# Designing a minibinder for an isochorismatase-like protein

How does a small protein grip a surface where hydrophobic side chains lie among glycines and alanines, with few polar groups to steer a partner? That is the problem at this site on an isochorismatase-like domain-containing protein from an Alphaproteobacteria bacterium. Every structure and effect described here rests on computer prediction rather than measurement.

Target: MYPDPQQGQKKGTGSMALNIDTRKTALLIMDCENDLVHPDGKIGSAMGYVAMIEKAGTLQHIRTVLDAARTAGLPVIYIKIALDRLKPEDFPKRGAFFLGLPGLAGAALQPGSWGAEIHNDIKPAPGEPVLGKAVVSAFARSELARHLAERGISDLILTGVATNMVVESTAREAVDRGYSVITVEDGVATFSDAVHQASLATLRMLGDVAPAGQVAAAIAG

Starting binder, 64 residues: SDRERRKRELLSLLIRVIRALKRGGFLFNPKKLLRFFDDIMKYQGIPPEDRKEMLEELRKEMER

Folding the sequences together gives this model.
């Protein structure tokens, strides 16, 4: 693997290393419900996501990019898990952790519950769509593609949890659909650093990977 | 019986979840995971006596 000399530039040396057309780019904030990312939530704290989120400052880094997007008028779209969008018989039959239990249990991510709300620190503003999905990719069985097409979007800035699940799956599907992707490397998190870094290695093959400060600076222009 | 079948099926599923978490390298919190599993069992209508037994088996599986 070759070193990237452009990646060796000092942080904050200029937005010229990362070019963002704010009229054709959307920010995706994915699966940041309280049950997944809040220490008092039912899933993320139990599964190790919250420990990583707190250690890395993930939500603050998402907020940095979010503030820049709002200031620049760049569209922001939230994706959330909406388990009622999938019939019980249509849940995956393998990978018991993944979707079968939460959908059957009704124990977490209940519509109308605090657990199903987006974390307050990055909550939606009026006019920012909140789209439900029931599987891994933000595109799967959701309105995301329609919302992107209506806005003339060709580029996606990806944030959320988990790095190796919704983020990576969405990136893979986005490039298959013709989008260019930018992953905010410190605005995504999963349950371990090893898994996170392995996923980022894949994401660097699919698009740009950059820290929140650089992405926010590029948005600002 | 239906009660016993439902208990066994759910317990088997939750044990598979624990094993998948271990194989996947998840840094799960055992006490919080057991509370979440208890919530799942409650939602599925498992009576308290059965949940107590199932939670002990799940705890042992986490420690294995």
């Amino acid at each position: 693997m070759y070193p990237d000399p452009q990646q060796g530039q000092k942080k904050g040396t200029g937005s010229m290393a990362l070019n963002i057309d704010t009229r054709k780019t959307a920010l995706l904030i994915m699966d940041c419900e309280n049950d997944l990312v809040h220490p008092d939530g039912k899933i993320g704290s139990a599964m190790g996501y919250v420990a990583m989120i707190e250690k890395a400052g993930t939500l603050q880094h998402i907020r940095t990019v979010l503030d820049a997007a709002r200031t620049a008028g760049l569209p922001v779209i939230y994706i959330k898990i909406a388990l009622d969008r999938l019939k019980p018989e249509d849940f995956p039959k393998r990978g018991a952790f993944f979707l079968g239990l939460p959908g059957l249990a009704g124990a977490a991510l209940q519509p109308g519950s605090w657990g199903a709300e987006i974390h307050n620190d990055i909550k939606p503003a009026p006019g920012e769509p909140v789209l439900g999905k029931a599987v891994v990719s933000a595109f799967a069985r959701s309105e995301l593609a329609r919302h992107l097409a209506e806005r003339g979007i060709s580029d996606l800035i990806l944030t959320g949890v988990a790095t190796n699940m919704v983020v990576e799956s969405t990136a893979r599907e986005a490039v298959d659909r013709g989008y260019s992707v930018i992953t905010v490397e410190d605005g995504v998190a999963t349950f371990s650093d090893a898994v996170h870094q392995a996923s980022l290695a894949t994401l660097r093959m699919l698009g740009d990977v950059a820290p929140a400060g650089q992405v926010a600076a590029a948005i600002a222009g | 019986s239906d009660r016993e079948r439902r208990k066994r099926e759910l317990l088997s599923l939750l044990i598979r979840v624990i094993r998948a978490l271990k194989r996947g390298g998840f840094l799960f919190n055992p006490k919080k995971l057991l509370r979440f599993f208890d919530d799942i069992m409650k939602y599925q209508g498992i009576p308290p006596e059965d949940r107590k037994e199932m939670l002990e088996e799940l705890r042992k599986e986490m420690e294995r």

Target residues are always labelled as such; all others are the binder's. At the start, Leu21 in helix 1 meets target Met47. In the following loop, Phe26 lies against target Met47, Tyr49 and Phe191, and Asn29 makes a backbone hydrogen bond with target Ala46. Helix 2 contributes Lys32, Leu33, Phe36, Asp39, Ile40 and Tyr43. Each candidate is built from, and compared with, the best design so far, called the reference.

1. Problem: What do L13W and L21F do in helix 1? Solution: The candidate ranks lower. Leu13 has no steady contact in the reference, while Leu21 touches target Met47. The candidate cannot be placed reliably on the target, so contacts cannot explain the loss.

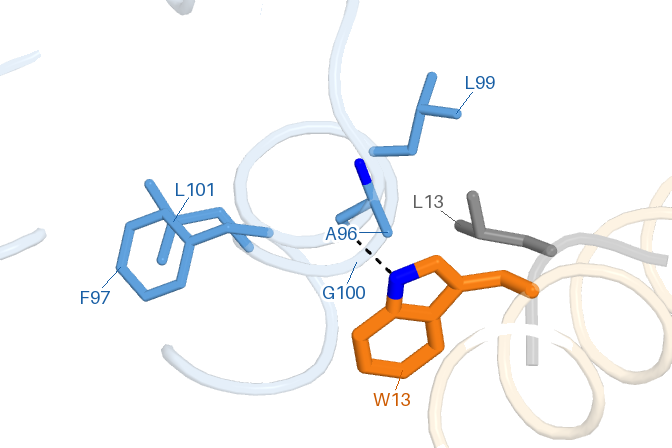
L13W near target Ala96, Phe97 and Leu99, with the old side chain gray, the new one orange and target residues blue. Dashes in these pictures mark polar contacts in a single prediction; the discussion ignores those that don't recur across predictions.

2. Problem: How do L10M in helix 1 and F36W in helix 2 fare? Solution: They underperform in silico. Leu10 makes no lasting contact, but Phe36 nestles among target Lys42, Ile43, Ala107 and Ala108. Tryptophan may be too large there, though the candidate's position is too uncertain to show it.

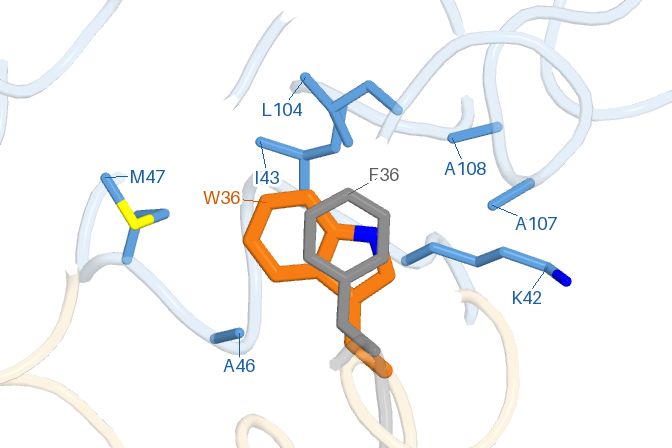
F36W beside target Lys42, Ile43, Ala107 and Ala108.

3. Problem: What follows from V17L in helix 1 and Y43E in helix 2? Solution: Predicted binding is essentially unchanged, and the reference stays. Leucine, like valine, only grazes target Ala96, and glutamate takes over tyrosine's contact with target Gly106, which suggests that a ring is dispensable there. Phe36 loses target Ala107.

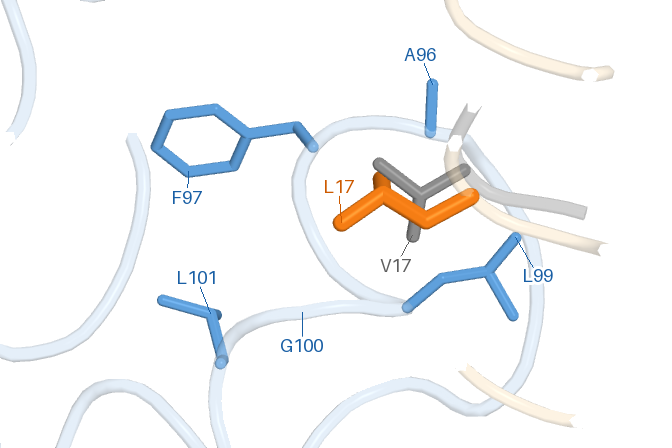
V17L near target Ala96, Phe97 and Leu99.

4. Problem: What about L13Y in helix 1 with G25W in the loop? Solution: This is a poorer predicted binder. Tyr13 newly reaches target Leu99 and Gly100, hydrogen bonding to the latter's backbone. However, Trp25 gives up glycine's faint touch on target Phe191, and Lys32 loses its hydrogen bond to target Ser45. New contacts in one place need not mean a net gain.

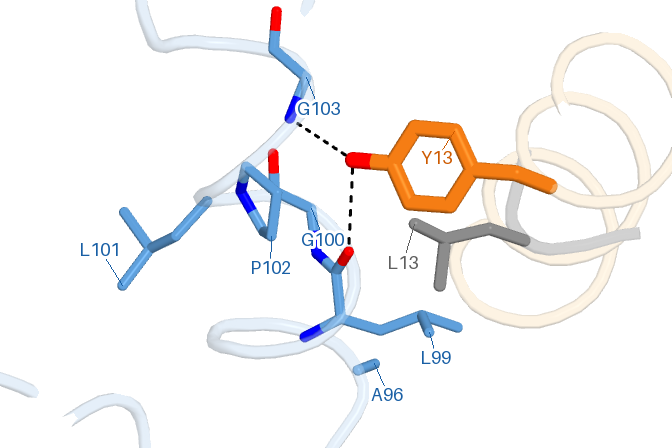
L13Y alongside target Leu99 and Gly100.

5. Problem: How does the design respond to L27N in the loop and I40V in helix 2? Solution: It ranks higher and becomes the reference. Asn27, like leucine, merely brushes target Met47, Gly48 and Phe191. Val40 keeps isoleucine's contact with target Ala107 and adds target Gly103. A shorter side chain may let the helix settle closer, but neither substitution is tested alone.

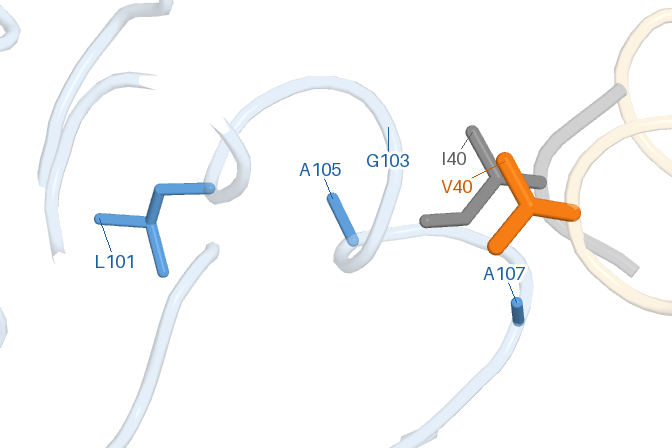
I40V near target Gly103 and Ala107.

6. Problem: What happens with L13N in helix 1 and F36P in helix 2? Solution: Predicted binding is greatly reduced. In the reference, Leu13 now touches target Leu99, and Phe36 also reaches target Leu104. No dependable arrangement emerges for the candidate. Proline lacks the backbone NH that a helix needs and asparagine is polar, so either could disrupt this hydrophobic face.

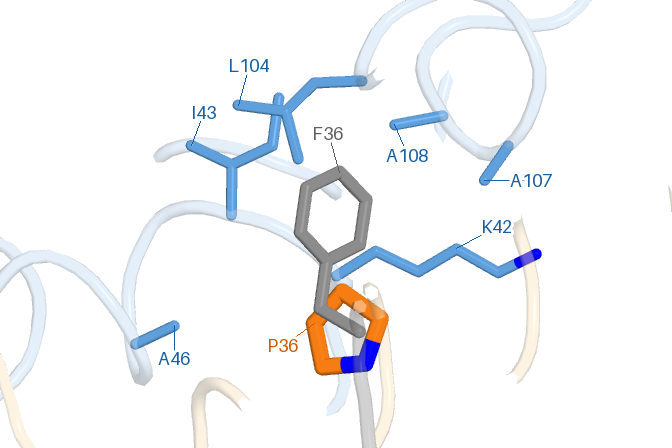
F36P among target Lys42, Ile43, Leu104 and Ala107.

7. Problem: Where do K32R and Y43F, both in helix 2, leave the design? Solution: It ranks about level, so neither is kept. Arg32 retains lysine's contacts with target Ser45 and Ala46, including the hydrogen bond to the serine, and adds another to the backbone of target Pro39. Phe43 still covers target Gly106, so tyrosine's hydroxyl seems unimportant.

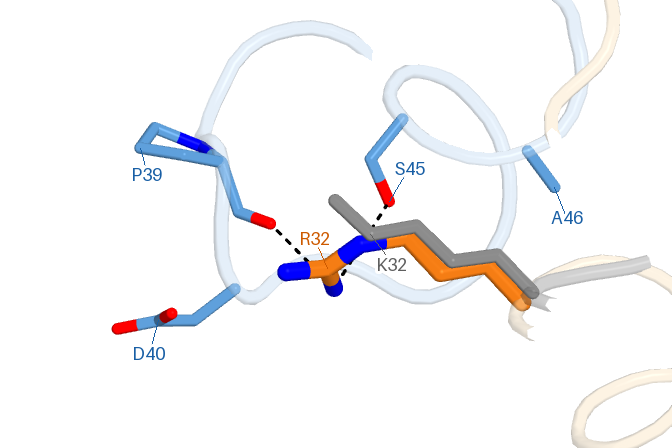
K32R beside target Pro39, Ser45 and Ala46.

8. Problem: What is the effect of L13I in helix 1 with F36L in helix 2? Solution: The pair outperforms the reference in silico and is carried forward. Ile13 preserves the contact with target Leu99. Leu36 keeps target Ile43 and Leu104 but releases target Lys42, Ala107 and Ala108, and Lys32 loses its hydrogen bond to target Ser45. These thinner contacts do not explain the gain, which could come from either substitution.

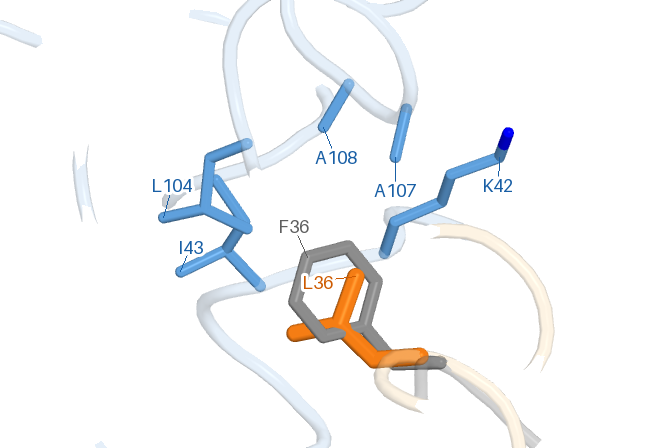
F36L with target Ile43, Leu104 and Ala107.

9. Problem: How do L36F and V40T act together in helix 2? Solution: They are predicted to destabilize the complex strongly. Phe36 regains target Lys42, Ala107 and Ala108, and Lys32 again bonds to target Ser45. Thr40 meets target Gly103 as valine does, but swaps a methyl for a hydroxyl. Burying that polar group may be costly, although the restored ring could share the blame.

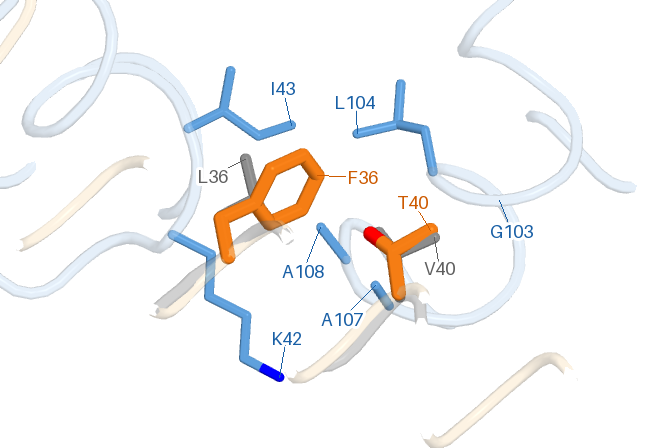
L36F and V40T near target Ile43, Gly103, Leu104 and Ala107.

10. Problem: What comes of F28Q in the loop and Q44I in helix 2? Solution: The candidate ranks far lower. Phe28 skims target Ala46, Met47 and Gly48, whereas Gln28 skims only the alanine. Position 44 stays in marginal contact with target Gly103. Such small changes hardly account for the drop; perhaps Phe28 also supports the binder's own loop.

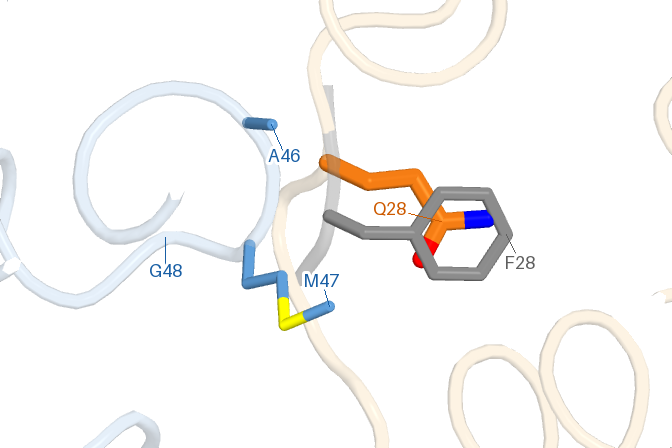
F28Q next to target Ala46, Met47 and Gly48.

11. Problem: How do the neighbouring loop substitutions F28W and N29L perform? Solution: They underperform badly in silico. The reference has Phe28 lightly touching the stretch around target Met47 and Asn29 bonded to the backbone of target Ala46. The candidate finds no trustworthy docking position. A reshaped loop is one possible cause.

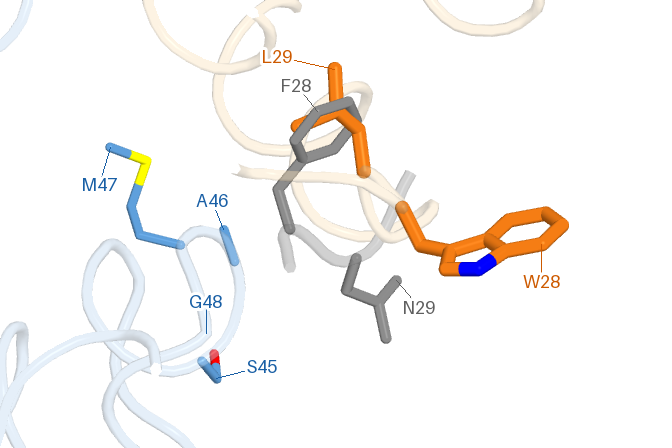
F28W and N29L, laid onto the earlier design's pose, near target Ser45, Ala46, Met47 and Gly48.

12. Problem: What do V17R in helix 1 and D39N in helix 2 bring? Solution: Predicted binding falls sharply. Val17 now rests on target Ala96, whereas Arg17 instead hydrogen bonds to the backbone of target Leu99. Neutral Asn39 touches target Ala107 but forfeits aspartate's salt bridge with target Lys42. Losing the charge pair, or bringing a charge to a hydrophobic patch, could each be responsible.

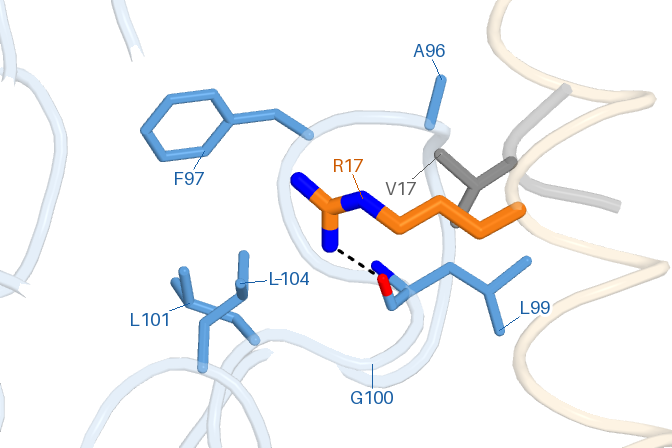
V17R beside target Ala96, Phe97 and Leu99.

13. Problem: What results from F28V in the loop and V40F in helix 2? Solution: The candidate is a much poorer predicted binder. Val28 loses the light contacts with target Met47 and Gly48, and Phe40, despite its bulk, reaches only target Gly103, as valine does. Asn27 gains a backbone hydrogen bond with target Gly48, which apparently cannot compensate.

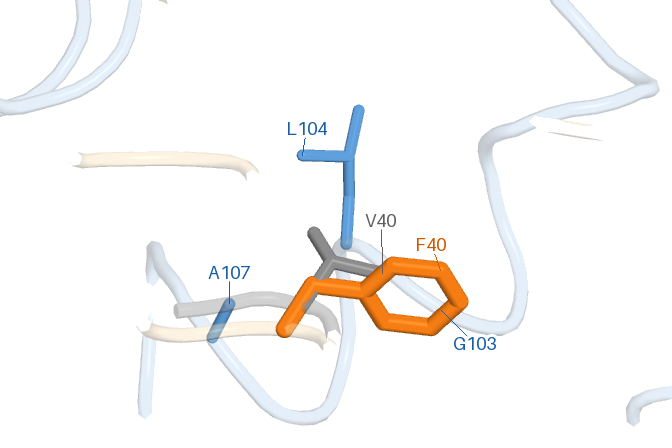
V40F near target Gly103, Leu104 and Ala107.

14. Problem: How does L21F in helix 1 combine with L33I in helix 2? Solution: Predicted binding is reduced. Phe21 keeps target Met47 and adds target Ala96 and Phe97, while Asn29 gains packing against target Ala46. Ile33 holds that alanine but loses target Met47, and Leu36 loses target Ile43. The gains on helix 1 may come at the expense of helix 2.

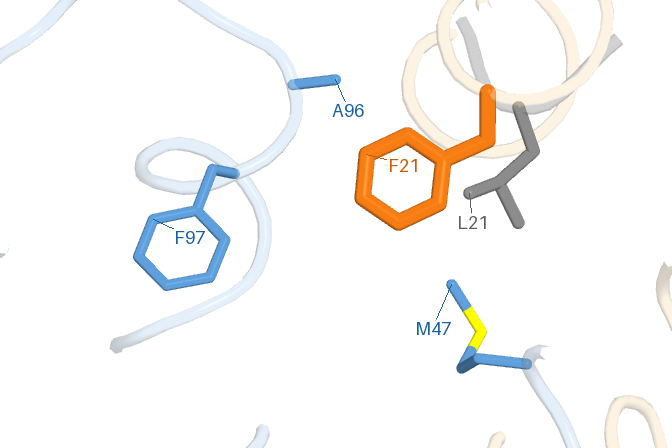
L21F among target Met47, Ala96 and Phe97.

15. Problem: What happens with R16K in helix 1 and N29K in the loop? Solution: The ranking hardly moves, and the reference stands. Lys16, like arginine, just grazes target Ala96 and Leu99. Lys29 keeps the hydrogen bond to target Ala46, which uses backbone atoms and so need not depend on asparagine. Lys32 regains its bond to target Ser45.

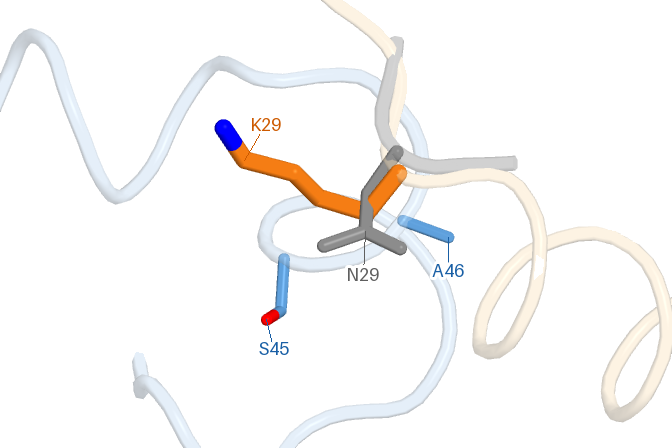
N29K next to target Ser45 and Ala46.

16. Problem: How do A20V in helix 1 and Q44E in helix 2 fare? Solution: They are predicted to stabilize the complex, and both enter the reference. Where Ala20 only brushes target Ala96, Val20 presses against target Phe97. Val17 and Leu21 join it on that ring, with Leu21 leaving target Met47. Glu44 stays peripheral, skimming target Pro102 as well as Gly103. The hydrophobic cluster is a plausible cause, but the substitutions are not separated.

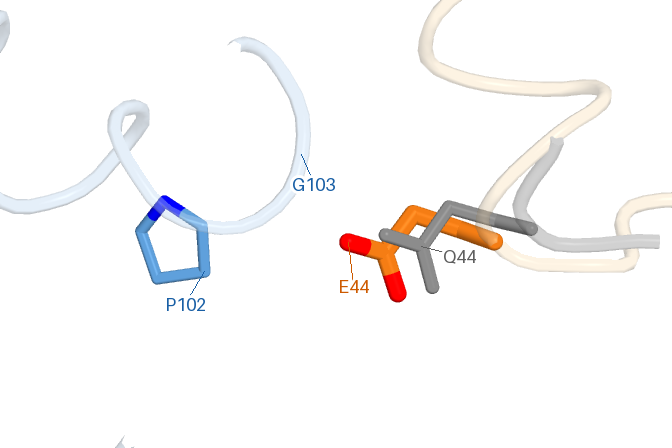
Q44E near target Pro102 and Gly103.

17. Problem: What follows from F26W in the loop and K32Y in helix 2? Solution: This candidate ranks far below the reference. Trp26 keeps target Met47, Tyr49 and Phe191 but loses target Phe97, as do Val17, Val20 and Leu21. Helix 1 instead gains contacts with target Met47, Ala96 and Leu99. Tyr32 stays against target Ser45 and Ala46 but lacks the hydrogen bond that Lys32 now makes to the backbone of target Pro39. The larger ring at position 26 may pry the cluster apart.

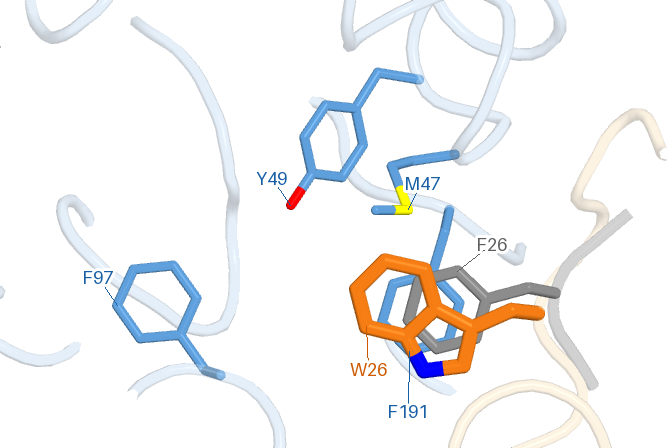
F26W among target Met47, Tyr49, Phe97 and Phe191.

The best design is candidate 16, which carries L13I, A20V, L27N, F36L, I40V and Q44E. It ranks far higher than the start, and its interface is predicted with confidence.

Final binder: SDRERRKRELLSILIRVIRVLKRGGFNFNPKKLLRLFDDVMKYEGIPPEDRKEMLEELRKEMER

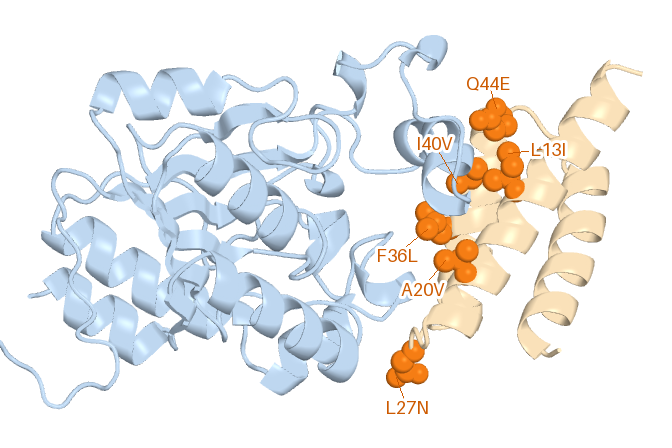
The final complex, with the target pale blue, the binder pale orange and side chains that differ from the start as orange spheres.

For this target, the predictions favor a hydrophobic face built largely from modest aliphatic side chains. Val17, Val20 and Leu21 gather around target Phe97, and Ile13 covers target Leu99. On helix 2, Leu33 meets target Ala46, Leu36 meets target Ile43 and Leu104, and the small, nonpolar Val40 lies over target Gly103. Phenylalanine is favored in the loop, where Phe26 spans target Met47, Tyr49, Phe97 and Phe191, and Phe28 rests on target Met47.

The favored polar contacts are an acid at position 39 for target Lys42, a long basic side chain at 32 near the backbone of target Pro39, and a backbone hydrogen bond from position 29 to target Ala46. Position 43 appears permissive, accepting tyrosine, phenylalanine or glutamate.

The predictions disfavor aromatic rings at 13, 21 and 40, tryptophan at 26 or 36, proline in helix 2, replacement of Phe28, and polar or charged groups at 13, 17 and 40. Because the substitutions all come in pairs, each of these warnings is an inference from their combined effects.